# Redesigning a minibinder for ribonuclease P protein

The target is the ribonuclease P protein component from Spirochaetaceae.

Target sequence: MKENLTKNERLGKKSDLNRIFANGNTSKCYGAKILFLKSSLTYSRFAITIVRKFGNAVERNYTKRIFREFFRKQKFSIKESYDIVFVVYPGDFSYQNRLEQFNLLIKRANLVKSH

Starting binder sequence: MMEVVFKNGKLKAVKFKSKSGVELTLSALQFVRIALAGDEESEKIDKVFEGFTHSDMDEFLRELRKFFLVDEDGIYYYKDENGNLIPVEELLDQ

This is the structural model for those sequences.
């Protein structure tokens, strides 16, 4: 369902992103990192940032699309009221590798809903 | 499999066929446009790869990296028939 990730659930404003990069908690794995910060909203928001020298536009576009897909498919298992940013690094990573990076970082950030 | 087609020493087309049988042919100009596209053009890129599975995309991107490179300054290159790196932007001068 294309619209499961609403415009409200996207982090788009530069000021919001700057706040998360300045103040957010971080965790890393090989190929990506997550920044996350508790917010006052009743739902979580999501953004993907690709490092500057990631690759061509095809690769960047596909990478952003699959990370949005990962979040969309798992958002009901992810804690609410967080601003979440993934920073994705280049490499010879398949779709499955990227899914594993996403899942590992969500777990390390303690963003999986408990109980 | 990716085939890079040249005519008169210049990139003419990029042809791709995945193991599952999905095919894509891009003219030199089409390739330049999607390689240099900004984030606002994501829908155009998505349309080009309509019908690709994630496995098809994995194959395509792996092949793409063999023939097309980006340097530290963000300049995108293709390899010509002799292995020389040619800025993709030169294809805009046709």
């Amino acid at each position: 369902m294309k619209e499961n990730l609403t415009k409200n659930e996207r982090l788009g404003k530069k000021s919001d992103l700057n706040r998360i990069f300045a103040n957010g908690n971080t965790s890393k794995c090989y190929g990506a990192k997550i920044l996350f910060l508790k917010s006052s909203l009743t739902y979580s928001r999501f953004a993907i940032t690709i490092v500057r020298k990631f690759g061509n536009a095809v690769e960047r576009n596909y990478t952003k699309r699959i990370f949005r897909e990962f979040f969309r498919k798992q958002k009901f298992s992810i804690k609410e009221s967080y601003d979440i940013v993934f920073v994705v690094y280049p490499g010879d990573f398949s779709y499955q590798n990227r899914l594993e990076q996403f899942n590992l970082l969500i777990k390390r950030a303690n963003l999986v809903k408990s109980h | 499999m990716m085939e890079v087609v040249f005519k008169n020493g210049k990139l003419k087309a990029v042809k791709f066929k995945s193991k599952s049988g999905v095919e894509l042919t891009l003219s030199a100009l089409q390739f330049v446009r999607i390689a240099l596209a900004g984030d606002e053009e994501s829908e155009k890129i998505d349309k080009v790869f309509e019908g690709f599975t994630h496995s098809d995309m994995d194959e395509f991107l792996r092949e793409l990296r063999k023939f097309f490179l980006v340097d530290e300054d963000g300049i995108y290159y293709y390899k010509d028939e002799n292995g020389n790196l040619i800025p993709v932007e030169e294809l805009l001068d046709q």

Every structure and binding outcome here is a computed prediction, and none has been measured in an experiment.

## Contacts from the binder's helices, loops and sheet

Problem: The first candidate combines Asp39Met and Leu61Pro. The binder's Asp39, in a loop, forms a salt bridge with target Lys64, and its Leu61, in helix 3, rests against target Glu59 and Tyr62. Is this pair deleterious to predicted binding?

Solution: Yes, severely so. The binder can no longer be placed on the target with confidence, so its new contacts are unknown. Proline tends to break helices and methionine cannot form a salt bridge, so either mutation could contribute. The starting design remains the parent sequence, which changes only when a candidate improves on it.

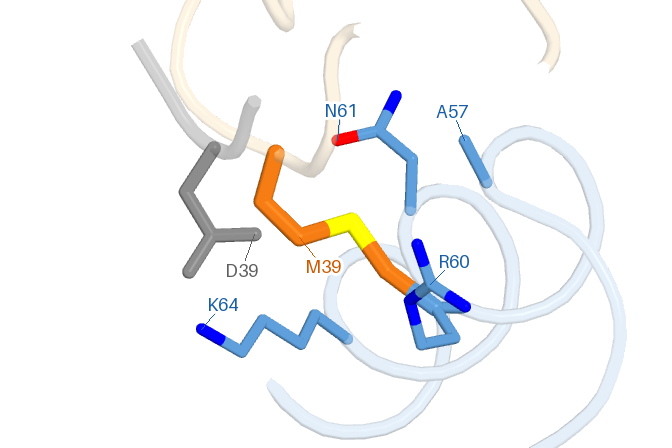
Asp39Met, with the old side chain in gray, the new one in orange, and target Ala57, Arg60, Asn61 and Lys64 in blue. In every panel, a dashed line is a polar contact in that particular model; only those that persist from model to model count as bonds in the text.

Problem: Binder Tyr76, on strand 5, lies against target Asn56 and hydrogen-bonds to it. With Tyr76Phe, would you expect a stronger or weaker binder?

Solution: Neither; predicted binding is comparable to before. Phenylalanine keeps the packing but lacks the hydroxyl for the hydrogen bond, which suggests that this bond adds little.

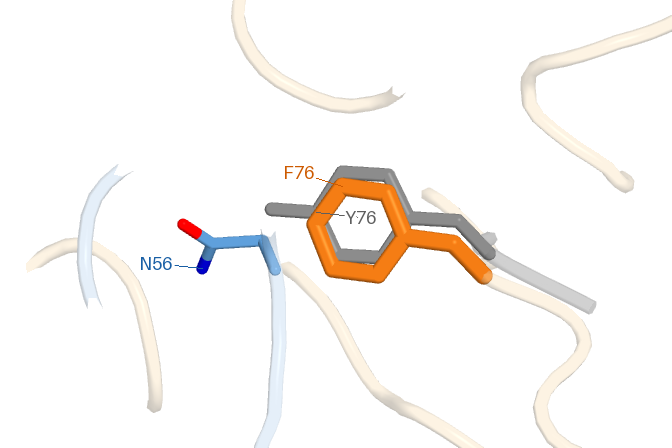
Tyr76Phe beside target Asn56.

Problem: Binder Asp39 pairs with target Lys64, while Arg65 in the binder's helix 3 forms salt bridges with target Glu59 and Asp92. Do Asp39Glu and Arg65Met together give better predicted affinity than the parent sequence has?

Solution: No, predicted affinity is far poorer. The glutamate keeps the bridge to target Lys64 and packs against it, but the methionine only grazes target Glu59 and Asp92. Losing the positive charge between these acids is the likelier cause, although neither mutation is tested alone.

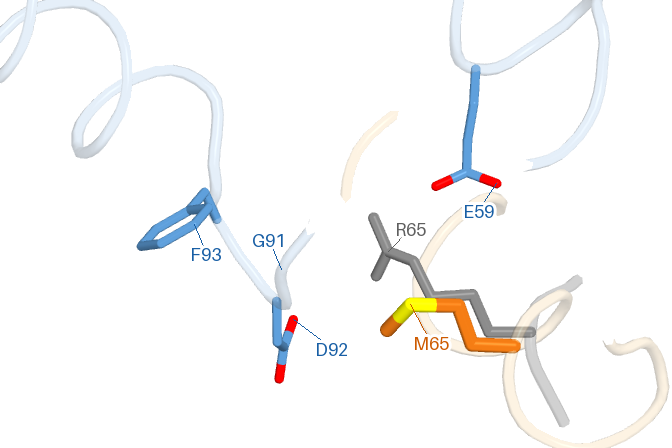
Arg65Met with target Glu59, Gly91, Asp92 and Phe93.

Problem: Binder Ile34, in helix 1, touches target Val58. Binder Asp58, in helix 3, sits against target Ser94 and hydrogen-bonds to the backbone of target Tyr95. How does Ile34Leu with Asp58Asn look for binding?

Solution: Poor; predicted binding deteriorates. The leucine hardly reaches target Ala57 and Val58, and the asparagine stays against target Ser94 without the backbone hydrogen bond. Looser nonpolar packing and the lost charge may both matter.

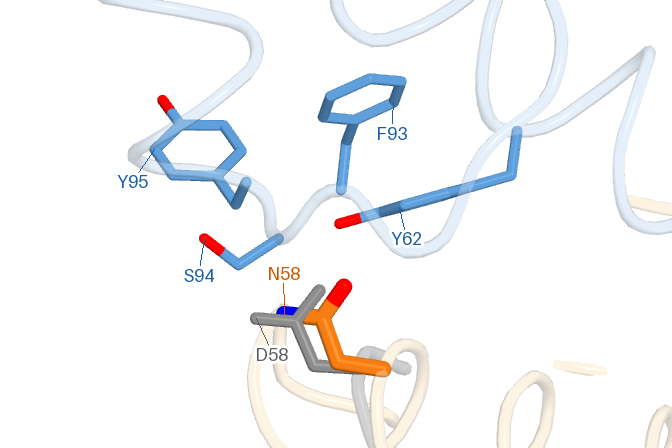
Asp58Asn among target Tyr62, Phe93, Ser94 and Tyr95.

## On and around the target helix bearing Val58 and Tyr62

Problem: Binder Met57, in helix 3, leans on the ring of target Tyr62. Can you make Met57Ile without expecting to lose binding?

Solution: No, binding is predicted to drop. Isoleucine still touches target Tyr62, so the presence of a contact is not enough. Its shorter, branched side chain may fit the ring less well than flexible methionine does.

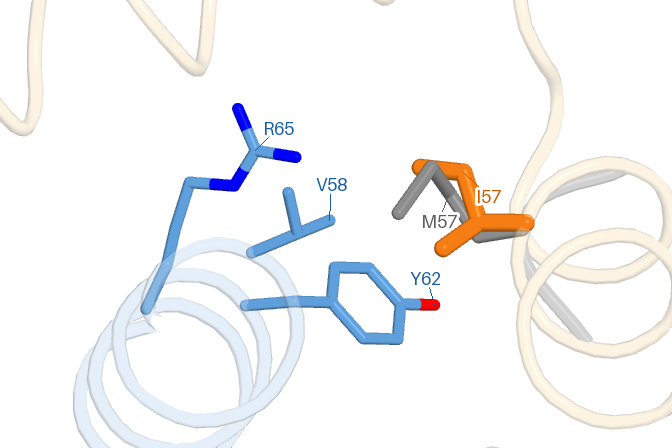
Met57Ile with target Val58, Tyr62 and Arg65.

Problem: Binder Ile45, in helix 2, nestles against target Ala57, Val58 and Asn61. Is Ile45Gln deleterious to predicted binding?

Solution: Yes, it is predicted to be deleterious. Glutamine reaches target Val58 and Asn61 but not Ala57. Binder Ser42 comes to touch target Asn61, while binder Asp46 loses its hydrogen bond to that residue. A polar amide is probably a poor cover for the target's nonpolar alanine and valine.

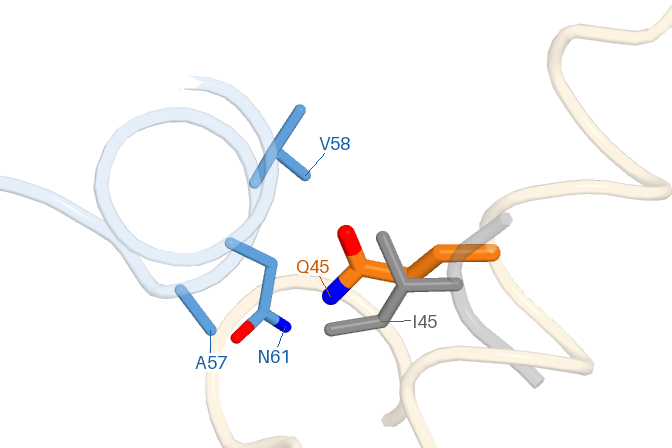
Ile45Gln next to target Ala57, Val58 and Asn61.

Problem: Return to binder Met57 and its contact with target Tyr62. If Met57Leu were made, would you expect a stronger or weaker binder?

Solution: Much weaker, by prediction. Leucine still meets target Tyr62, but binder His54 stops packing against that ring. Binder Tyr76 trades its hydrogen bond to target Asn56 for one to the backbone of target Gly55. Binder Ser42 gains a backbone hydrogen bond to target Asn61, and binder Leu61 reaches target Val58. With both branched replacements faring worse, methionine's slender shape seems to matter beyond its hydrophobicity.

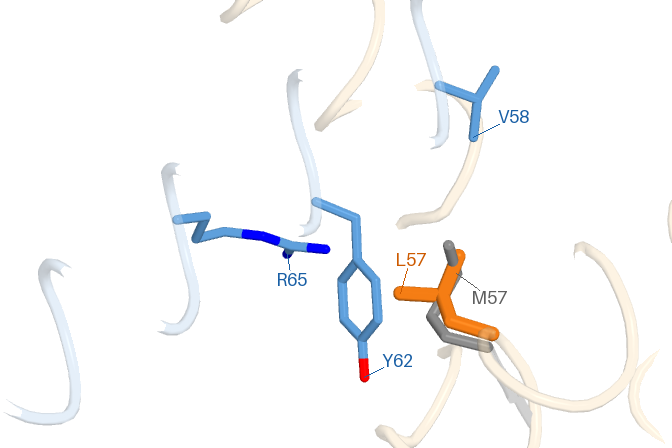
Met57Leu with target Val58, Tyr62 and Arg65.

Problem: Binder Arg33, in helix 1, has no lasting contact with the target. Does Arg33Lys give better predicted affinity than the parent sequence has?

Solution: No, predicted affinity is about equal. Lysine also stays clear of the target and keeps the positive charge, so the interface probably sees little difference.

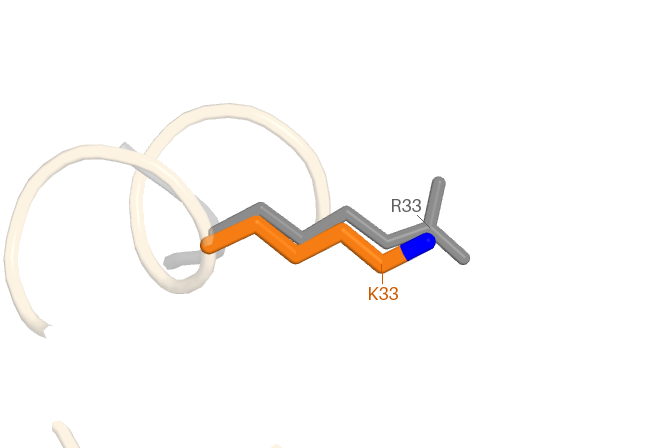
Arg33Lys, with no target residue near enough to draw.

Problem: Binder Leu61 packs against target Glu59 and Tyr62, an acid and an aromatic ring. How does Leu61Lys look for binding?

Solution: Very poor; predicted binding falls sharply. Lysine keeps that packing and adds a hydrogen bond to the backbone of target Phe93, but the backbone hydrogen bond between binder Ala35 and target Ala57 disappears. Partly burying a charge probably costs more than the new bond returns.

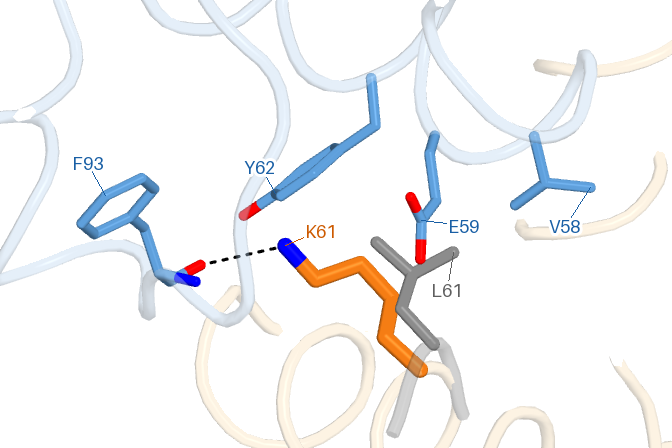
Leu61Lys among target Val58, Glu59, Tyr62 and Phe93.

Problem: Binder Phe60, in helix 3, only brushes target Val58. Can you make Phe60Met without expecting to lose binding?

Solution: Yes, binding is predicted to hold steady. Methionine makes no consistent target contact, so the ring's glancing touch appears dispensable. With nothing gained, the parent sequence is still the starting design.

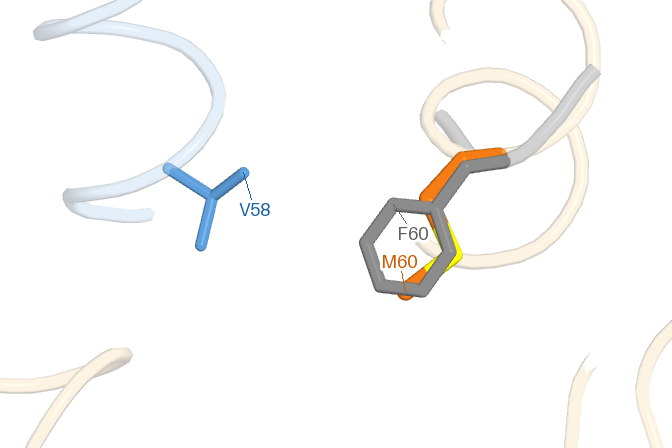
Phe60Met near target Val58.

## The target loop bearing Gly55 and Asn56

Problem: This candidate combines Glu23Lys and Ala35Met. Binder Glu23, on strand 3, does not engage the target, while binder Ala35, in helix 1, shares a backbone-to-backbone hydrogen bond with target Ala57. Is the pair deleterious to predicted binding?

Solution: No, it is predicted to be advantageous, and both mutations enter the parent sequence. Methionine keeps the backbone bond and adds packing against target Asn56, while the lysine finds no steady partner. The added packing is a plausible cause, but the charge reversal cannot be separated from it.

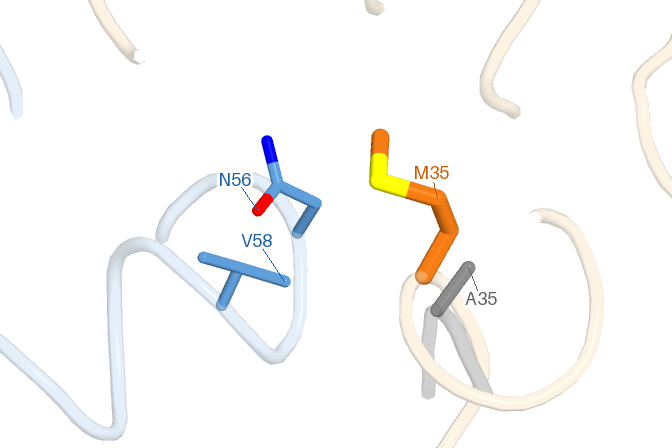
Ala35Met with target Asn56 and Val58.

Problem: In the new parent sequence, binder Tyr76 still packs against target Asn56 and hydrogen-bonds to it. Would you expect Tyr76Gln to make a stronger or weaker binder?

Solution: Stronger, in the prediction, and the mutation is carried forward. Glutamine touches target Asn56 without the hydrogen bond. Binder Val70 settles against target Gly55, and binder Asp73 loses a salt bridge to target Lys53. Since phenylalanine makes little difference in the starting design, removing the bulky ring may be what lets this target loop sit more comfortably.

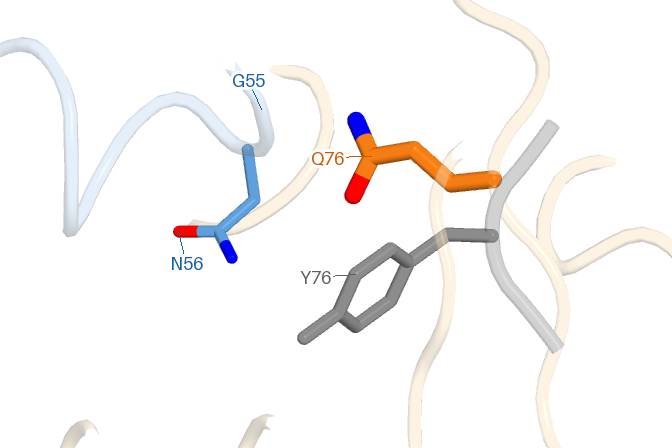
Tyr76Gln beside target Gly55 and Asn56.

## The patch around target Tyr62 and Tyr95

Problem: Binder His54, in helix 3, hydrogen-bonds to target Tyr62 and Glu69 and lies against target Tyr62 and Tyr95. Does His54Trp give better predicted affinity than the parent sequence has?

Solution: No, predicted affinity is poorer. Tryptophan spreads over target Tyr62, Ile66, Glu69 and Tyr95 but makes none of histidine's hydrogen bonds. Elsewhere, binder Asp39 gains a salt bridge to target Arg60, binder Asp46 touches target Arg65, and binder Asp58 hydrogen-bonds to target Tyr62. These additions apparently do not make up for a compact ring with well-placed polar atoms.

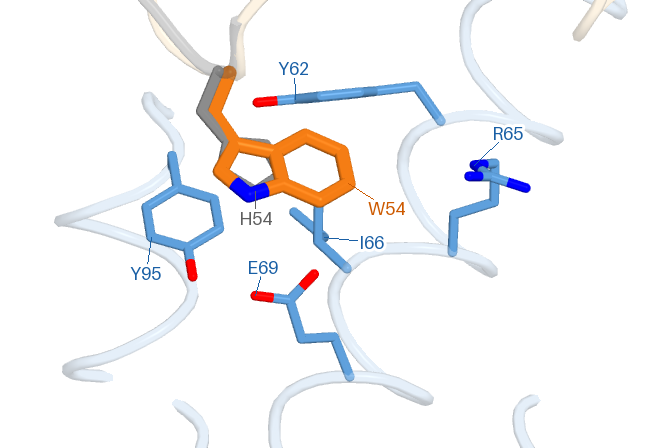
His54Trp with target Tyr62, Arg65, Ile66, Glu69 and Tyr95.

Problem: Binder Asp58 now packs against target Ser94 and Tyr95 and hydrogen-bonds to the latter's backbone. How does Asp58Asn look for binding on its own?

Solution: Poor; modelled binding deteriorates. Asparagine keeps the hydrogen bond this time and still touches target Ser94, but no longer packs against target Tyr95. Binder Leu61 also loses contact with target Tyr62. Both candidates with this mutation fare worse, with or without the bond, so aspartate's negative charge may be what suits this stretch of backbone.

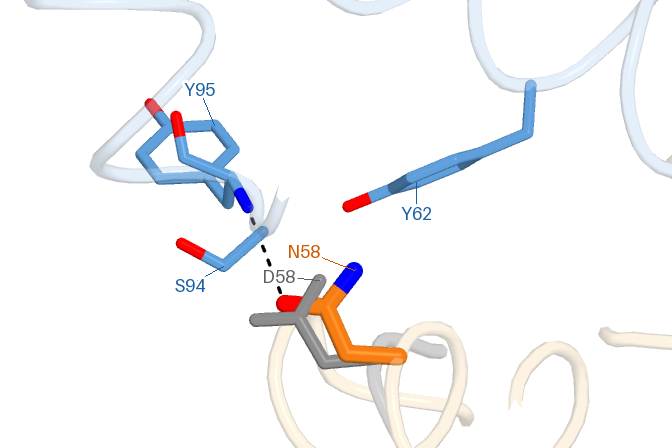
Asp58Asn beside target Tyr62, Ser94 and Tyr95.

## The rim of the interface and the scaffold behind it

Problem: Binder Phe68, on strand 4, makes no persistent contact with the target. Can you make Phe68Ala without expecting to lose binding?

Solution: Yes, binding is predicted to improve, and the mutation joins the parent sequence. Alanine does not engage the target either, and binder Arg62 loses its salt bridge to target Asp92. The contacts do not explain the gain.

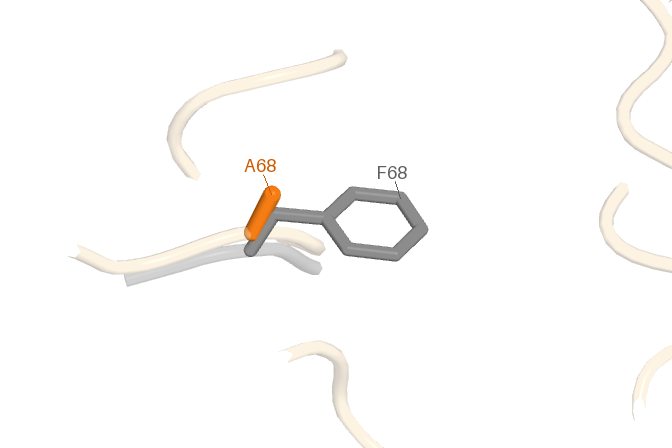
Phe68Ala, with no target residue close enough to show.

Problem: Binder Val32, in helix 1, has no steady partner on the target. Is Val32Ala deleterious to predicted binding?

Solution: No, it is predicted to be neutral, and valine stays. Alanine likewise has no partner. Binder Glu72 gains a backbone hydrogen bond to target Lys53, apparently with little net effect.

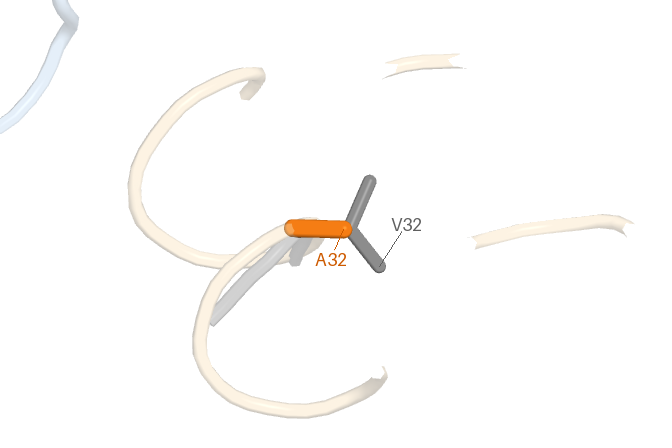
Val32Ala, with no target residue within drawing range.

Problem: Binder Lys7, on strand 1, makes no regular contact with the target. With Lys7Glu, would you expect a stronger or weaker binder?

Solution: Neither; computed binding is comparable. Glutamate also stays out of the interface, which probably explains why the reversed charge is tolerated.

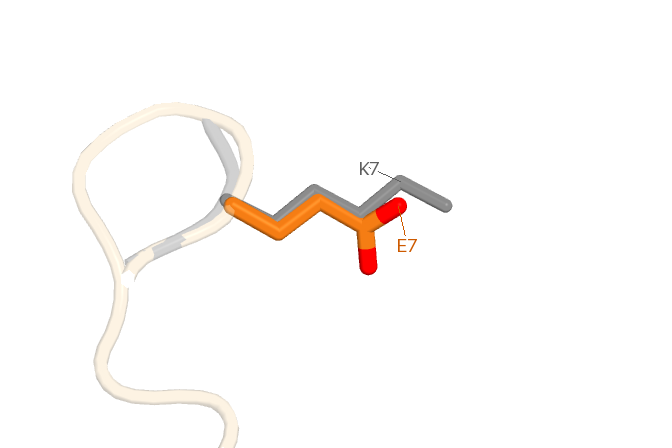
Lys7Glu, with no target residue near enough to appear.

Problem: Binder Asp56 lies in helix 3 but, unlike its immediate neighbors, has no stable target contact. Does Asp56Glu give better predicted affinity than the parent sequence has?

Solution: No, predicted affinity is about the same. The longer acid keeps the charge and still finds no target partner, so it likely changes little.

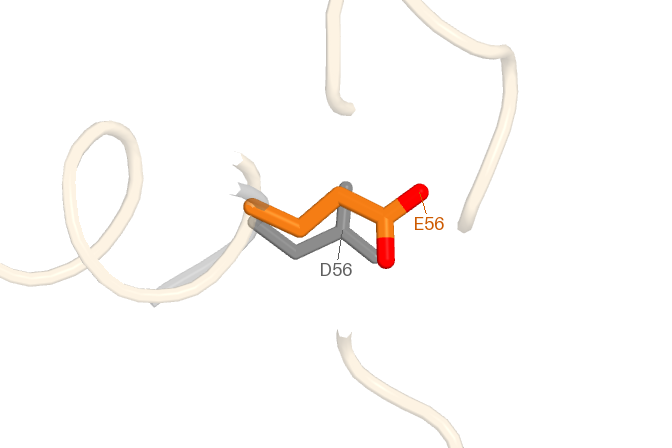
Asp56Glu, with the target's residues too distant to draw.

Problem: Binder Ser42, in helix 2, makes only light contact with target Asn61. How does Ser42Gln look for binding?

Solution: Poor; predicted binding weakens, and serine stays. Glutamine now packs against target Asn61. That added contact does not explain the loss, though a longer side chain may crowd the site.

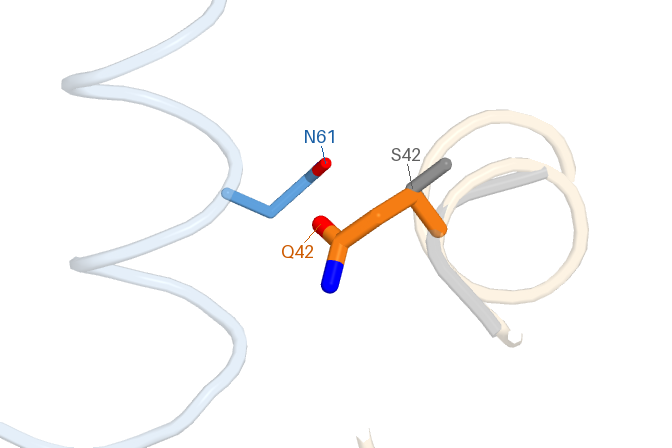
Ser42Gln next to target Asn61.

## The interface as a whole

The best design carries Glu23Lys, Ala35Met, Phe68Ala and Tyr76Gln. It is predicted to bind far better than the starting design, and its interface is modelled with confidence.

Final binder sequence: MMEVVFKNGKLKAVKFKSKSGVKLTLSALQFVRIMLAGDEESEKIDKVFEGFTHSDMDEFLRELRKFALVDEDGIQYYKDENGNLIPVEELLDQ

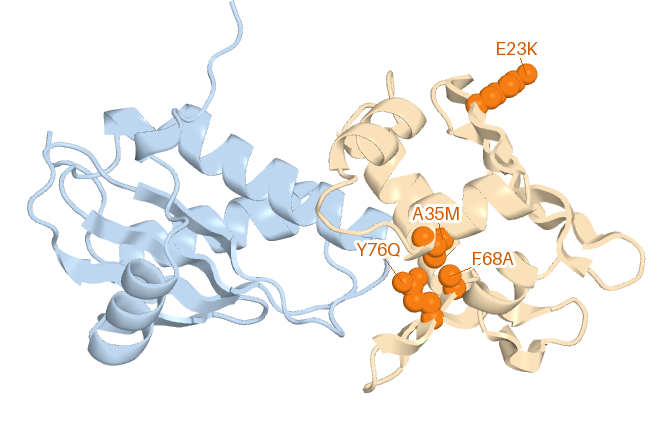
The final complex, with the target in pale blue, the binder in pale orange, and side chains that differ from the start as orange spheres.

The predictions favor a closely fitted nonpolar surface over the target helix. Binder Ile34, Ile45 and Phe49 gather around target Val58, while binder Met57 and Leu61 meet target Tyr62. Position 57 does best with unbranched methionine, and positions 45 and 61 with the aliphatic side chains they start with.

Around this core, they favor specific polar partners: a compact histidine at binder position 54 for target Tyr62 and Glu69, an aspartate at 58 for the backbone of target Tyr95, and probably an arginine at 65 for target Glu59 and Asp92. The final design also sets binder Asp39 against target Lys64, and binder Asp46 against target Asn61 and Arg65, though their separate worth is untested.

At target Asn56, the predictions prefer glutamine to tyrosine at binder position 76, alongside a methionine at 35 whose benefit is seen only together with Glu23Lys. Away from direct contact, they favor alanine at binder position 68 and tolerate the other single mutations tried.

They argue against branched side chains at binder position 57, a polar one at 45, lysine and probably proline at 61, added bulk at 42 or 54, and removing the charge at 58 or, most likely, 65. Several of those mutations add contacts while lowering predicted binding, so judge a side chain by how its shape and chemistry fit the site as well as by how much it touches.